# Fitting a minibinder to a CheW-like domain

The surface this binder covers is a mixed one: short strands and the loops around them, bordered by a helix, with hydrophobic side chains lying beside exposed backbone groups. It belongs to a CheW-like domain-containing protein from Blastocatellia. The binder is a helical protein of 69 residues that faces it with its second and third helices.

Target sequence: MNKSLHDSDEPSCGGKIRKLQLLRAGSVQFAILADEIAAIVDWREPTPLPHAPKSVLGVASVQARMLTVFDLATLLGESSSSDEPFQHIVALRGDEQLALAVENLGELIEIADDEFAATRERAGTLVSGVLNHGGGEINILNVKELFPTAIQGRERRRRRFQTS

Starting binder: SSELEKEIERLRRKLGKDFKGFQTAYRIVREEPKKELKGKVDEEEKEKKVEENGLQMIKLFLLIYEANQ

Here is the predicted structure of the unmutated complex.
Amino acid sequence: MNKSLHDSDEPSCGGKIRKLQLLRAGSVQFAILADEIAAIVDWREPTPLPHAPKSVLGVASVQARMLTVFDLATLLGESSSSDEPFQHIVALRGDEQLALAVENLGELIEIADDEFAATRERAGTLVSGVLNHGGGEINILNVKELFPTAIQGRERRRRRFQTS
Amino acid sequence: SSELEKEIERLRRKLGKDFKGFQTAYRIVREEPKKELKGKVDEEEKEKKVEENGLQMIKLFLLIYEANQ
Repeated sequence: MNKSLHDSDEPSCGGKIRKLQLLRAGSVQFAILADEIAAIVDWREPTPLPHAPKSVLGVASVQARMLTVFDLATLLGESSSSDEPFQHIVALRGDEQLALAVENLGELIEIADDEFAATRERAGTLVSGVLNHGGGEINILNVKELFPTAIQGRERRRRRFQTS
Repeated sequence: SSELEKEIERLRRKLGKDFKGFQTAYRIVREEPKKELKGKVDEEEKEKKVEENGLQMIKLFLLIYEANQ
């Protein structure tokens, strides 16, 4: 029933590896799964959208996909004291049409699949977990929360204005 | 004369005076994919991607507009 002939010579447990792409946004390191990345291209200025939150830089076409480009540091409330220019756009896979503006790419690291699963304590939040690597902490990014975090934060501020 | 044009007109009616601000961004983003696809795909596939991008842009505009009300 199972097609195990291709896997008969390999251990079936503990062998899966996840690849994480490290990213720098301001003073903090973040990571996403490499298989969430569709392309990494050189930075170019996104077209701004009127009334968008500051964490949404605008839209850009990457490989013929229209993508919403997020400033990850601004979205997370990180320090914007860095004068470093954006150097890359990280286009994400999926129908959400998302991209990240980053200053620097870090290394691509490997982690066991069960170790990665153990880091995801807060699956419903933008930073879904933390990984220790190289003596520092790396924030695991839940890319599905980019839009909700950017948009819902603005809507809640406007509702505060109307409670008096 | 496409579904895209019908949805743009629906957006214009919904946004009213705010539509003018989105119109410029929409035109730019709509045309960039055409340049990227030049000579790489047939005309039918190019039109599909252009329409898909346009409809996604309208969805994005509506999300931003509704969050600001």

All structures and binding outcomes here come from computer prediction, not laboratory measurement. Each candidate makes two replacements in the running best, initially the starting binder, so its outcome belongs to the pair.

## F22N + L60F

Is predicted binding preserved, improved or reduced following F22N + L60F?

Result: Greatly reduced. Binder Phe22 rests on target Pro50 and His51, and binder Leu60 on target Leu49 and Phe147. The candidate cannot be placed reliably, so lost packing at 22 and crowding at 60 are only possible explanations.

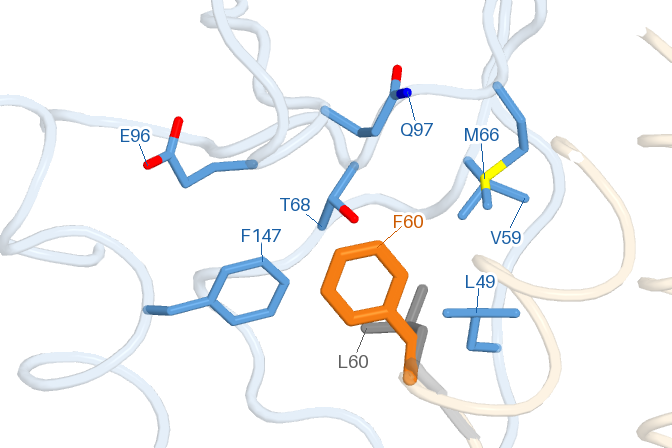
L60F laid onto the earlier pose, with the old side chain gray, the new one orange and target residues, including Leu49 and Phe147, blue. Dashes in these pictures mark polar contacts in a single prediction; the discussion ignores those that don't recur across predictions.

## N53T + L60A

If I introduce N53T + L60A, does predicted binding go down?

Result: Yes, it drops. Binder Thr53 still touches target Met66 but lacks asparagine's hydrogen bonds to the Ala64 and Met66 backbone. Binder Ala60 is too short to reach target Leu49 and Phe147.

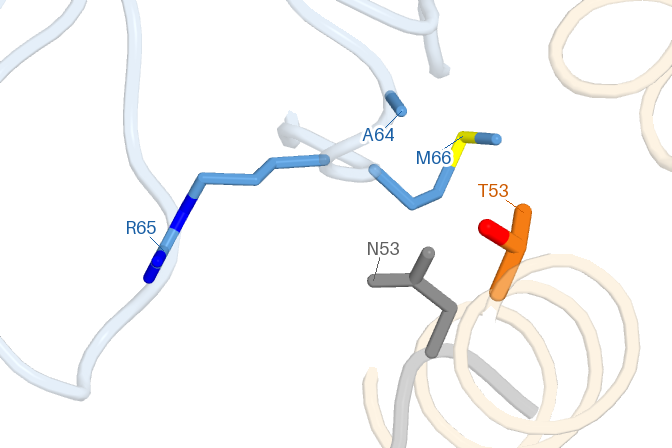
N53T beside target Ala64, Arg65 and Met66.

## L60N + N68Q

Can I order L60N + N68Q without expecting to lose binding?

Result: Yes, predicted binding improves greatly, and this becomes the running best. Binder Asn60 gives up target Leu49 but keeps Phe147 and hydrogen-bonds to the Glu96 backbone. An amide of roughly leucine's size plausibly suits a spot that is partly polar.

Binder Gln68 keeps the bond to the target's His51 backbone and trades one with Arg154 for packing on Pro53. Binder Asp18 also gains a bond to target His51.

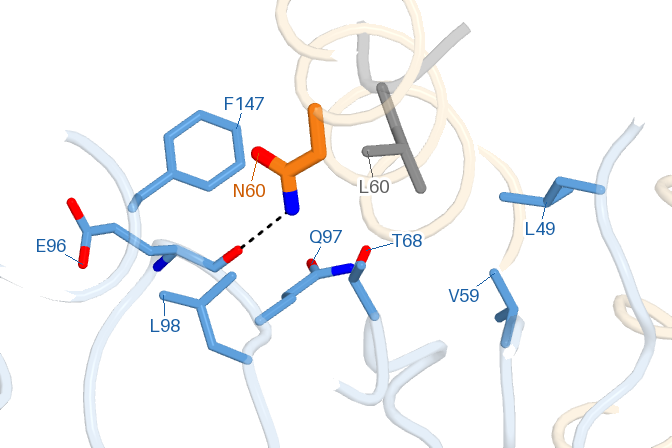
L60N among target Leu49, Glu96 and Phe147.

## Y26M + L63I

Is the Y26M + L63I candidate predicted to bind worse than the running best?

Result: Yes, worse. Binder Tyr26 lies against target Met66, whereas methionine finds no stable partner. Binder Ile63 meets target Phe147 and Ile151 just as leucine does. The loss may involve weaker packing around Met66, which binder Arg30 also leaves.

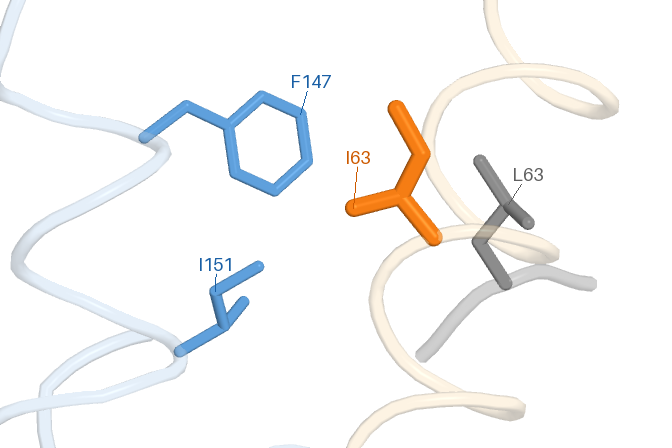
L63I against target Phe147 and Ile151.

## L15F + A67F

What does L15F + A67F do to predicted binding: preserve, improve or reduce it?

Result: It falls sharply. Binder position 15, in the first helix, has no lasting target contact either way. Binder Phe67 keeps alanine's contact with target Ile151 and adds Gln152. The contacts do not explain the drop, though either ring might be hard to accommodate.

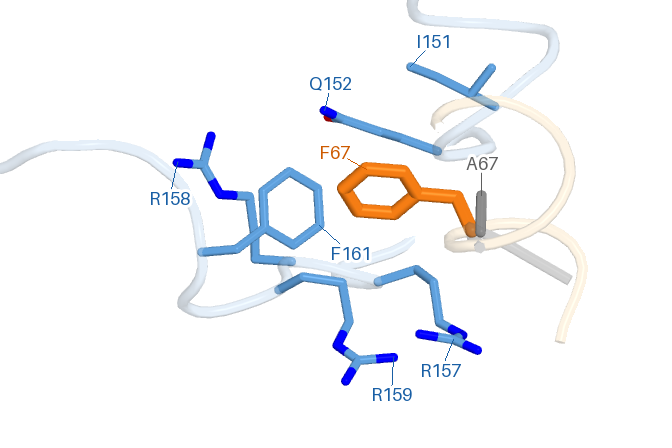
A67F near target Ile151 and Gln152.

## Y26F + E32G

So if I introduce Y26F + E32G, does modelled binding go down?

Result: No, it holds steady, and the running best stays. Binder Phe26 packs on target Met66 without tyrosine's hydroxyl. Binder Gly32 loses glutamate's salt bridge to target Arg44 and its bond to the Ser61 backbone. These seem dispensable here, perhaps because binder Val29 gains packing on target Ala60 and Ser61.

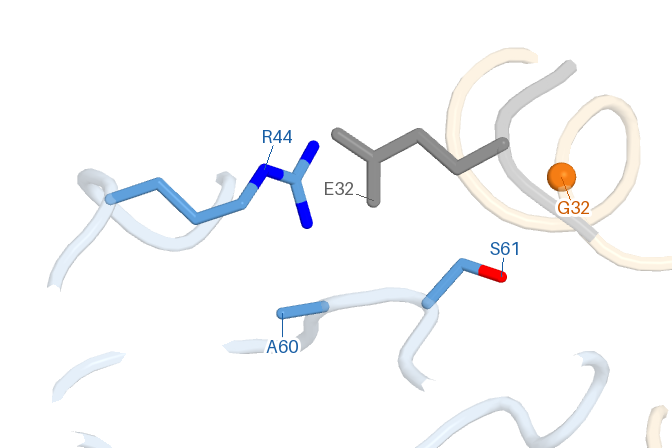
E32G beside target Arg44, Ala60 and Ser61.

## N53Y + I64N

Can I order N53Y + I64N and expect to keep binding?

Result: No, predicted binding drops steeply. Binder Asn53 hydrogen-bonds to target Gln97 and the Met66 backbone, while binder Ile64 sits on target Pro53, Val56 and Phe147. The candidate docks differently, with its Tyr53 on target His51 and its Asn64 grazing Thr47. Disturbing a polar and a hydrophobic anchor together probably undoes the fit.

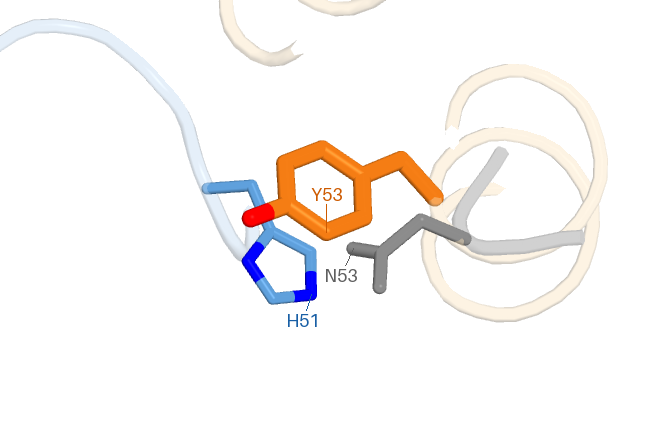
N53Y near target His51, with the old binder laid onto the new pose.

## N53T + N60A

Does N53T + N60A look worse at binding than the running best in the prediction?

Result: Yes, far worse. Binder Thr53 keeps only packing on target Met66, losing the bonds to its backbone and to Gln97. Binder Ala60 cannot bond to target Glu96 and only brushes Thr68 and Phe147. The third helix likely misses these polar attachments.

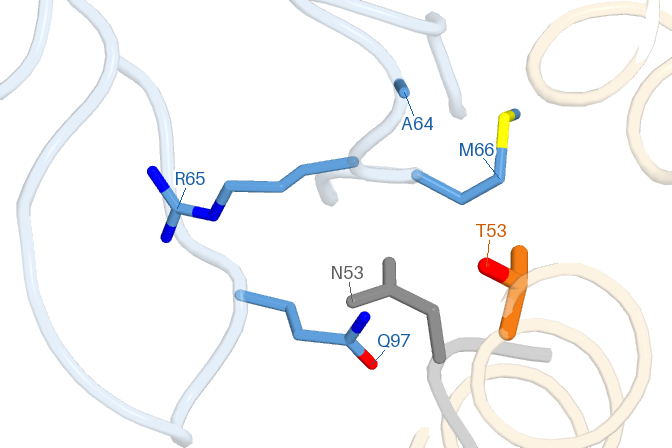
N53T beside target Met66 and Gln97.

## Y26F + L37F

Is computed binding preserved, improved or reduced after Y26F + L37F?

Result: Greatly reduced. Binder Phe37 touches target Ala64, as leucine does, while binder Phe26 this time slips off target Met66. Y26F is tolerated alongside E32G, so suspicion falls on the ring at 37, although its contacts reveal no cause.

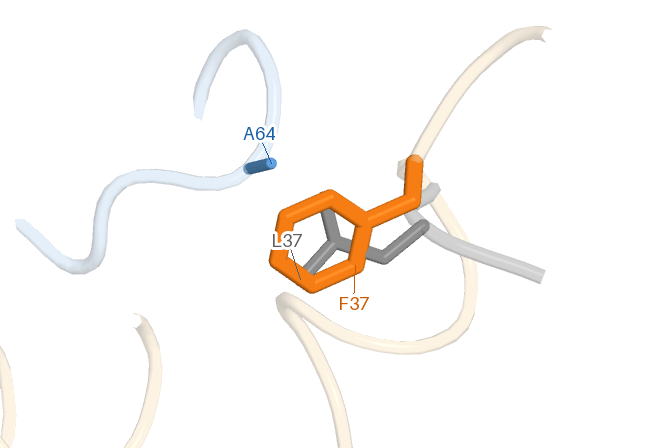
L37F next to target Ala64.

## P33M + F61Y

If I make P33M + F61Y, does predicted binding fall?

Result: No, it goes up, and this is the new running best. Binder Met33 covers target Ala64 and Met66 as proline does, but restores a backbone NH, which may steady the second helix. Binder Tyr61 keeps phenylalanine's packing on target Leu49 and Pro50 and adds a hydrogen bond to the Pro50 backbone. Either could supply the gain.

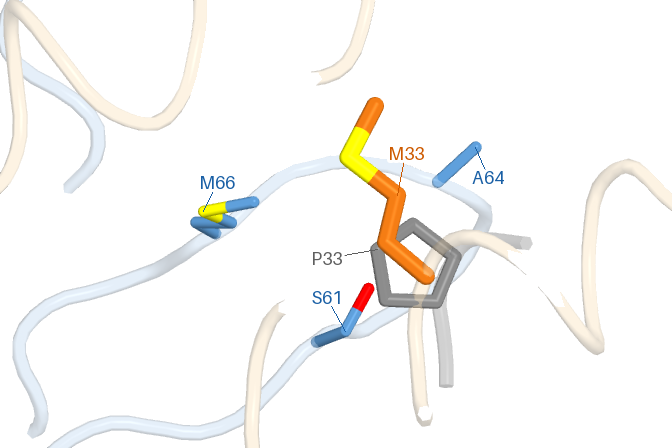
P33M beside target Ser61, Ala64 and Met66.

## M57N + L63Y

Can I order M57N + L63Y without worrying about predicted binding?

Result: No, binding likely drops. Binder Met57 packs on target Val59, but the shorter, polar asparagine touches Met66 instead. Binder Tyr63 keeps target Phe147 and adds Ile151. Uncovering the hydrophobic Val59 is one plausible cost.

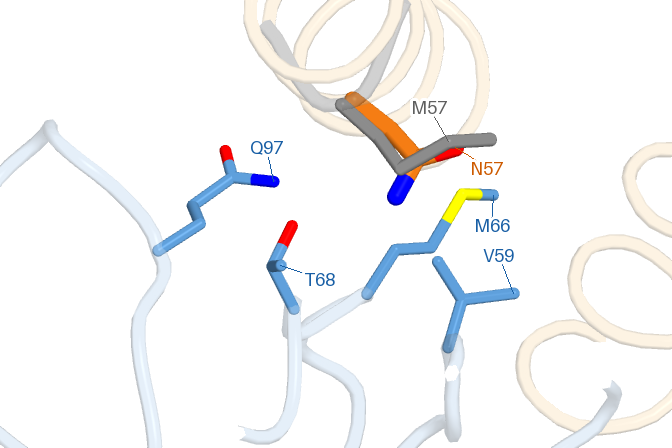
M57N near target Val59 and Met66.

## L37M + Q69N

Is L37M + Q69N predicted to bind worse than the running best?

Result: No, they're comparable, and the running best is kept. Binder Met37 takes over leucine's contact with target Ala64, suggesting that a flexible chain fits where a ring may not. The binder's terminal Gln69 only skims target Arg158, so asparagine has little to lose.

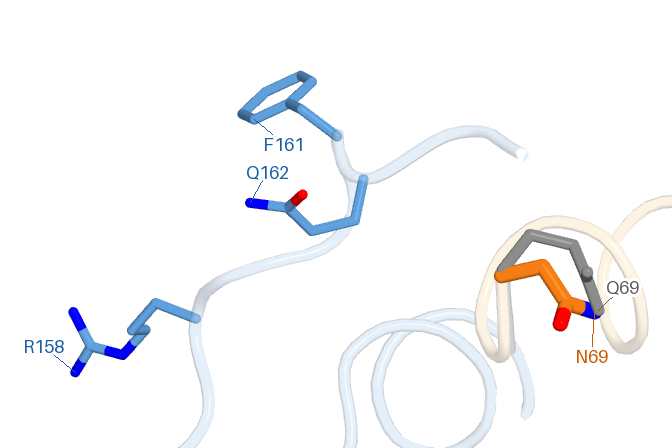
Q69N near target Arg158, Phe161 and Gln162.

## E32L + N60D

Does E32L + N60D preserve, improve or reduce modelled binding?

Result: It reduces it greatly. The binder shifts: its Leu32 lies on target Pro53, away from Arg44, and its Asp60 leaves target Glu96 and Phe147 for Pro50 and His51. Unlike asparagine, charged aspartate cannot donate a side-chain hydrogen bond, which may matter beside the Glu96 backbone.

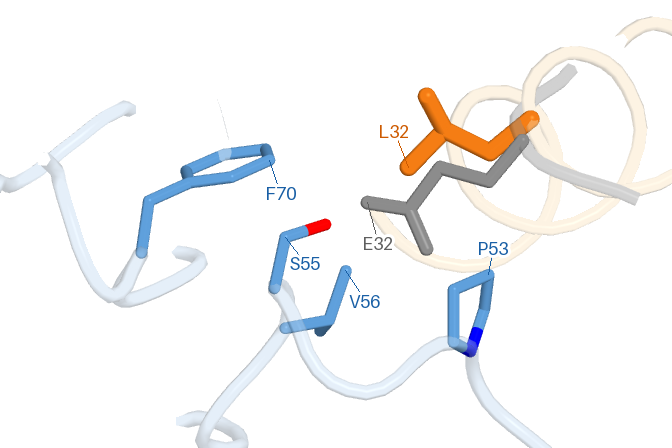
E32L near target Pro53, Val56 and Phe70, with the old binder laid onto the new pose.

## N53S + Q69Y

So if I introduce N53S + Q69Y, is binding expected to go down?

Result: No, it holds steady, leaving the running best unchanged. Binder Ser53 preserves hydrogen bonds to the target's Met66 backbone and Gln97. Threonine also has a hydroxyl but misses them, perhaps because its branch restricts how it sits. Binder Tyr69 finds no regular partner.

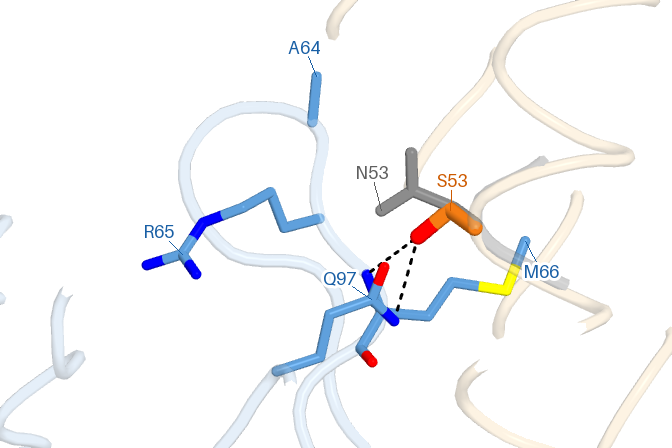
N53S beside target Met66 and Gln97.

## E32L + E36Y

Could I order E32L + E36Y with no expected loss of binding?

Result: No, predicted binding falls sharply. Binder Glu36 hydrogen-bonds to target Ser61 and the backbone of Gln63 and Ala64. With both glutamates gone, the binder relocates, and both new side chains meet target Pro53. Since glycine is tolerated at 32, the lost salt bridge alone seems insufficient; leucine may favor a competing hydrophobic site.

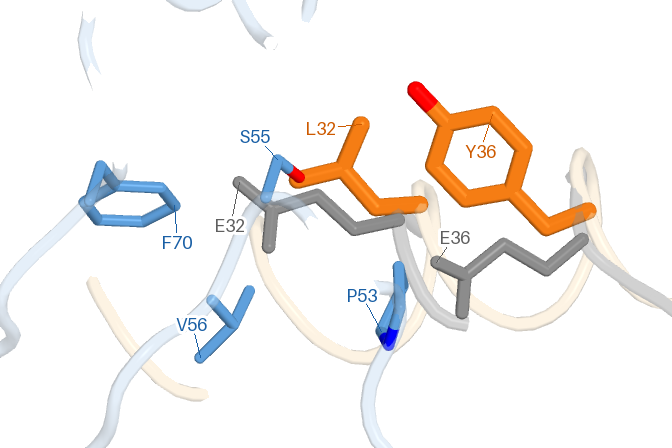
E36Y and E32L near target Pro53 and Phe70, with the old binder laid onto the new pose.

## D18N + F22M

Is the D18N + F22M candidate a weaker predicted binder than the running best?

Result: No, they're comparable, and neither replacement is kept. Binder Asn18 loses aspartate's hydrogen bond to target His51. Binder Met22 keeps phenylalanine's contact with target Pro50 and adds Leu49, so an aromatic ring appears optional there.

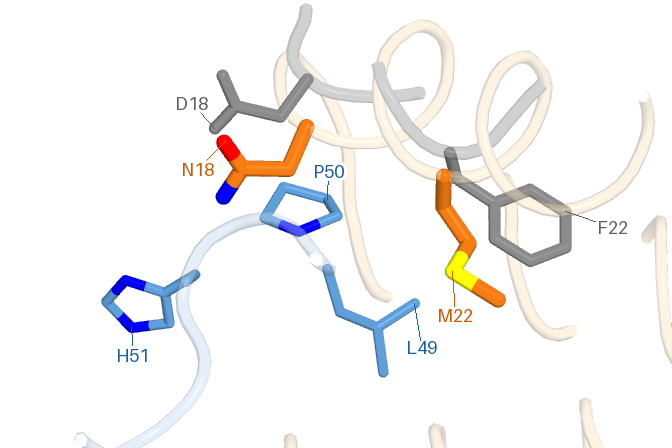
D18N and F22M beside target Leu49, Pro50 and His51.

## V29Q + E66Y

Is predicted binding preserved, improved or reduced with V29Q + E66Y?

Result: Reduced. Binder Val29 nestles against target Val59, Ala60, Ser61 and Met66. Glutamine keeps most of this and adds hydrogen bonds to target Thr47 and Ser61, but binder Glu32 loses its own Ser61 bond. The new bonds may not repay the cost of burying an amide. Binder position 66 stays clear of the target.

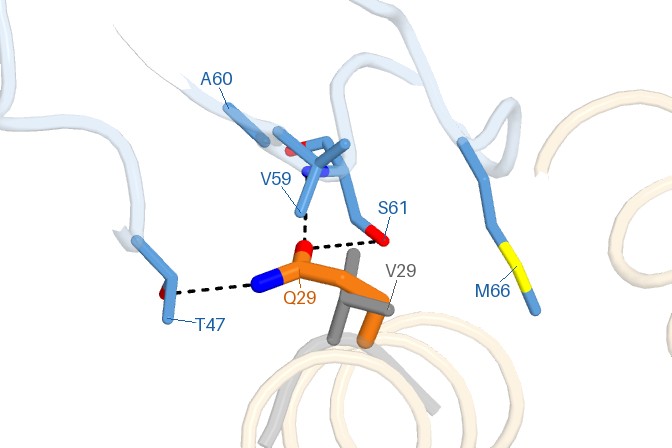
V29Q among target Thr47, Val59, Ser61 and Met66.

## M33F + I64L

If I introduce M33F + I64L, does computed binding go down?

Result: No, it holds steady, and the running best stands. Binder Phe33 adds target Arg65 to Ala64 and Met66. Binder Leu64 keeps target Pro53, Val56 and Phe147 and also reaches Phe70, Ala150 and Ile151. The broader contact may be offset by losses at binder Asp18 and Phe22.

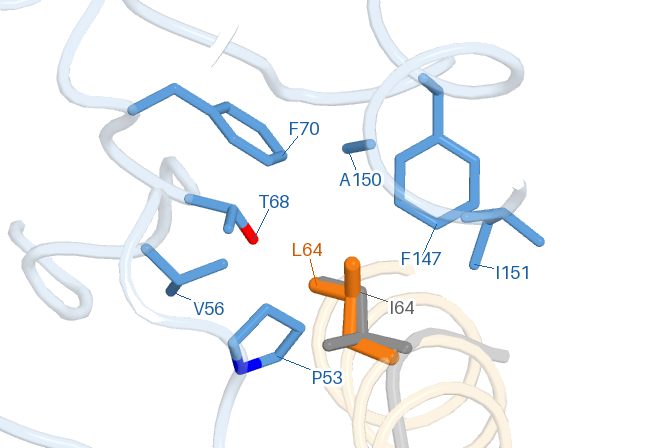
I64L among target Pro53, Val56, Phe70 and Phe147.

## N53F + E66F

Can I order N53F + E66F without expecting weaker binding?

Result: No, binding likely drops. Binder Phe53 spreads over target Ala64, Arg65, Met66 and Gln97 but loses asparagine's hydrogen bonds, and packing seems a poor substitute. Binder Phe66 makes no lasting target contact, though an indirect cost is possible.

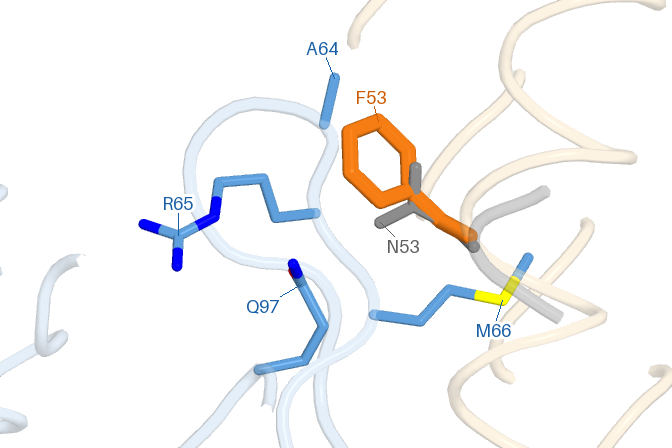
N53F beside target Ala64, Arg65, Met66 and Gln97.

## The overall best design

The best design carries P33M + L60N + F61Y + N68Q. It is predicted to bind far better than the starting binder, with a confidently modelled interface.

Final sequence: SSELEKEIERLRRKLGKDFKGFQTAYRIVREEMKKELKGKVDEEEKEKKVEENGLQMIKNYLLIYEAQQ

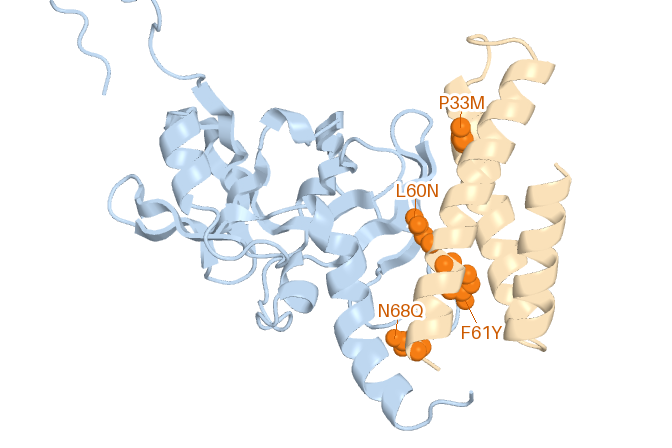
The final complex, with the target pale blue, the binder pale orange and side chains that differ from the start as orange spheres.

## What this target wants

The predictions favor hydrophobic packing interleaved with hydrogen bonds to the target's backbone. On the binder's third helix, that means asparagine or serine at 53 for target Met66 and Gln97, and asparagine at 60 between target Glu96 and Phe147. They also favor binder Met57 on target Val59, Tyr61 on target Leu49 and Pro50, and isoleucine or leucine at 64 against target Pro53, Val56 and Phe147. Binder Gln68 adds packing on target Pro53.

On the second helix, the preferred designs keep Val29 on the target's Val59 strand, Glu36 bonded to the target's Ser61–Ala64 turn, and hydrophobic residues at 33 and 37 over target Ala64. Binder positions 18 and 69 look more forgiving.

The predictions disfavor candidates with threonine or a ring at binder position 53, alanine, aspartate or phenylalanine at 60, leucine at 32, or phenylalanine at 37 or 67. Each was tried alongside another replacement, so the blame is inferred. Touching more of the target does not by itself improve predicted binding.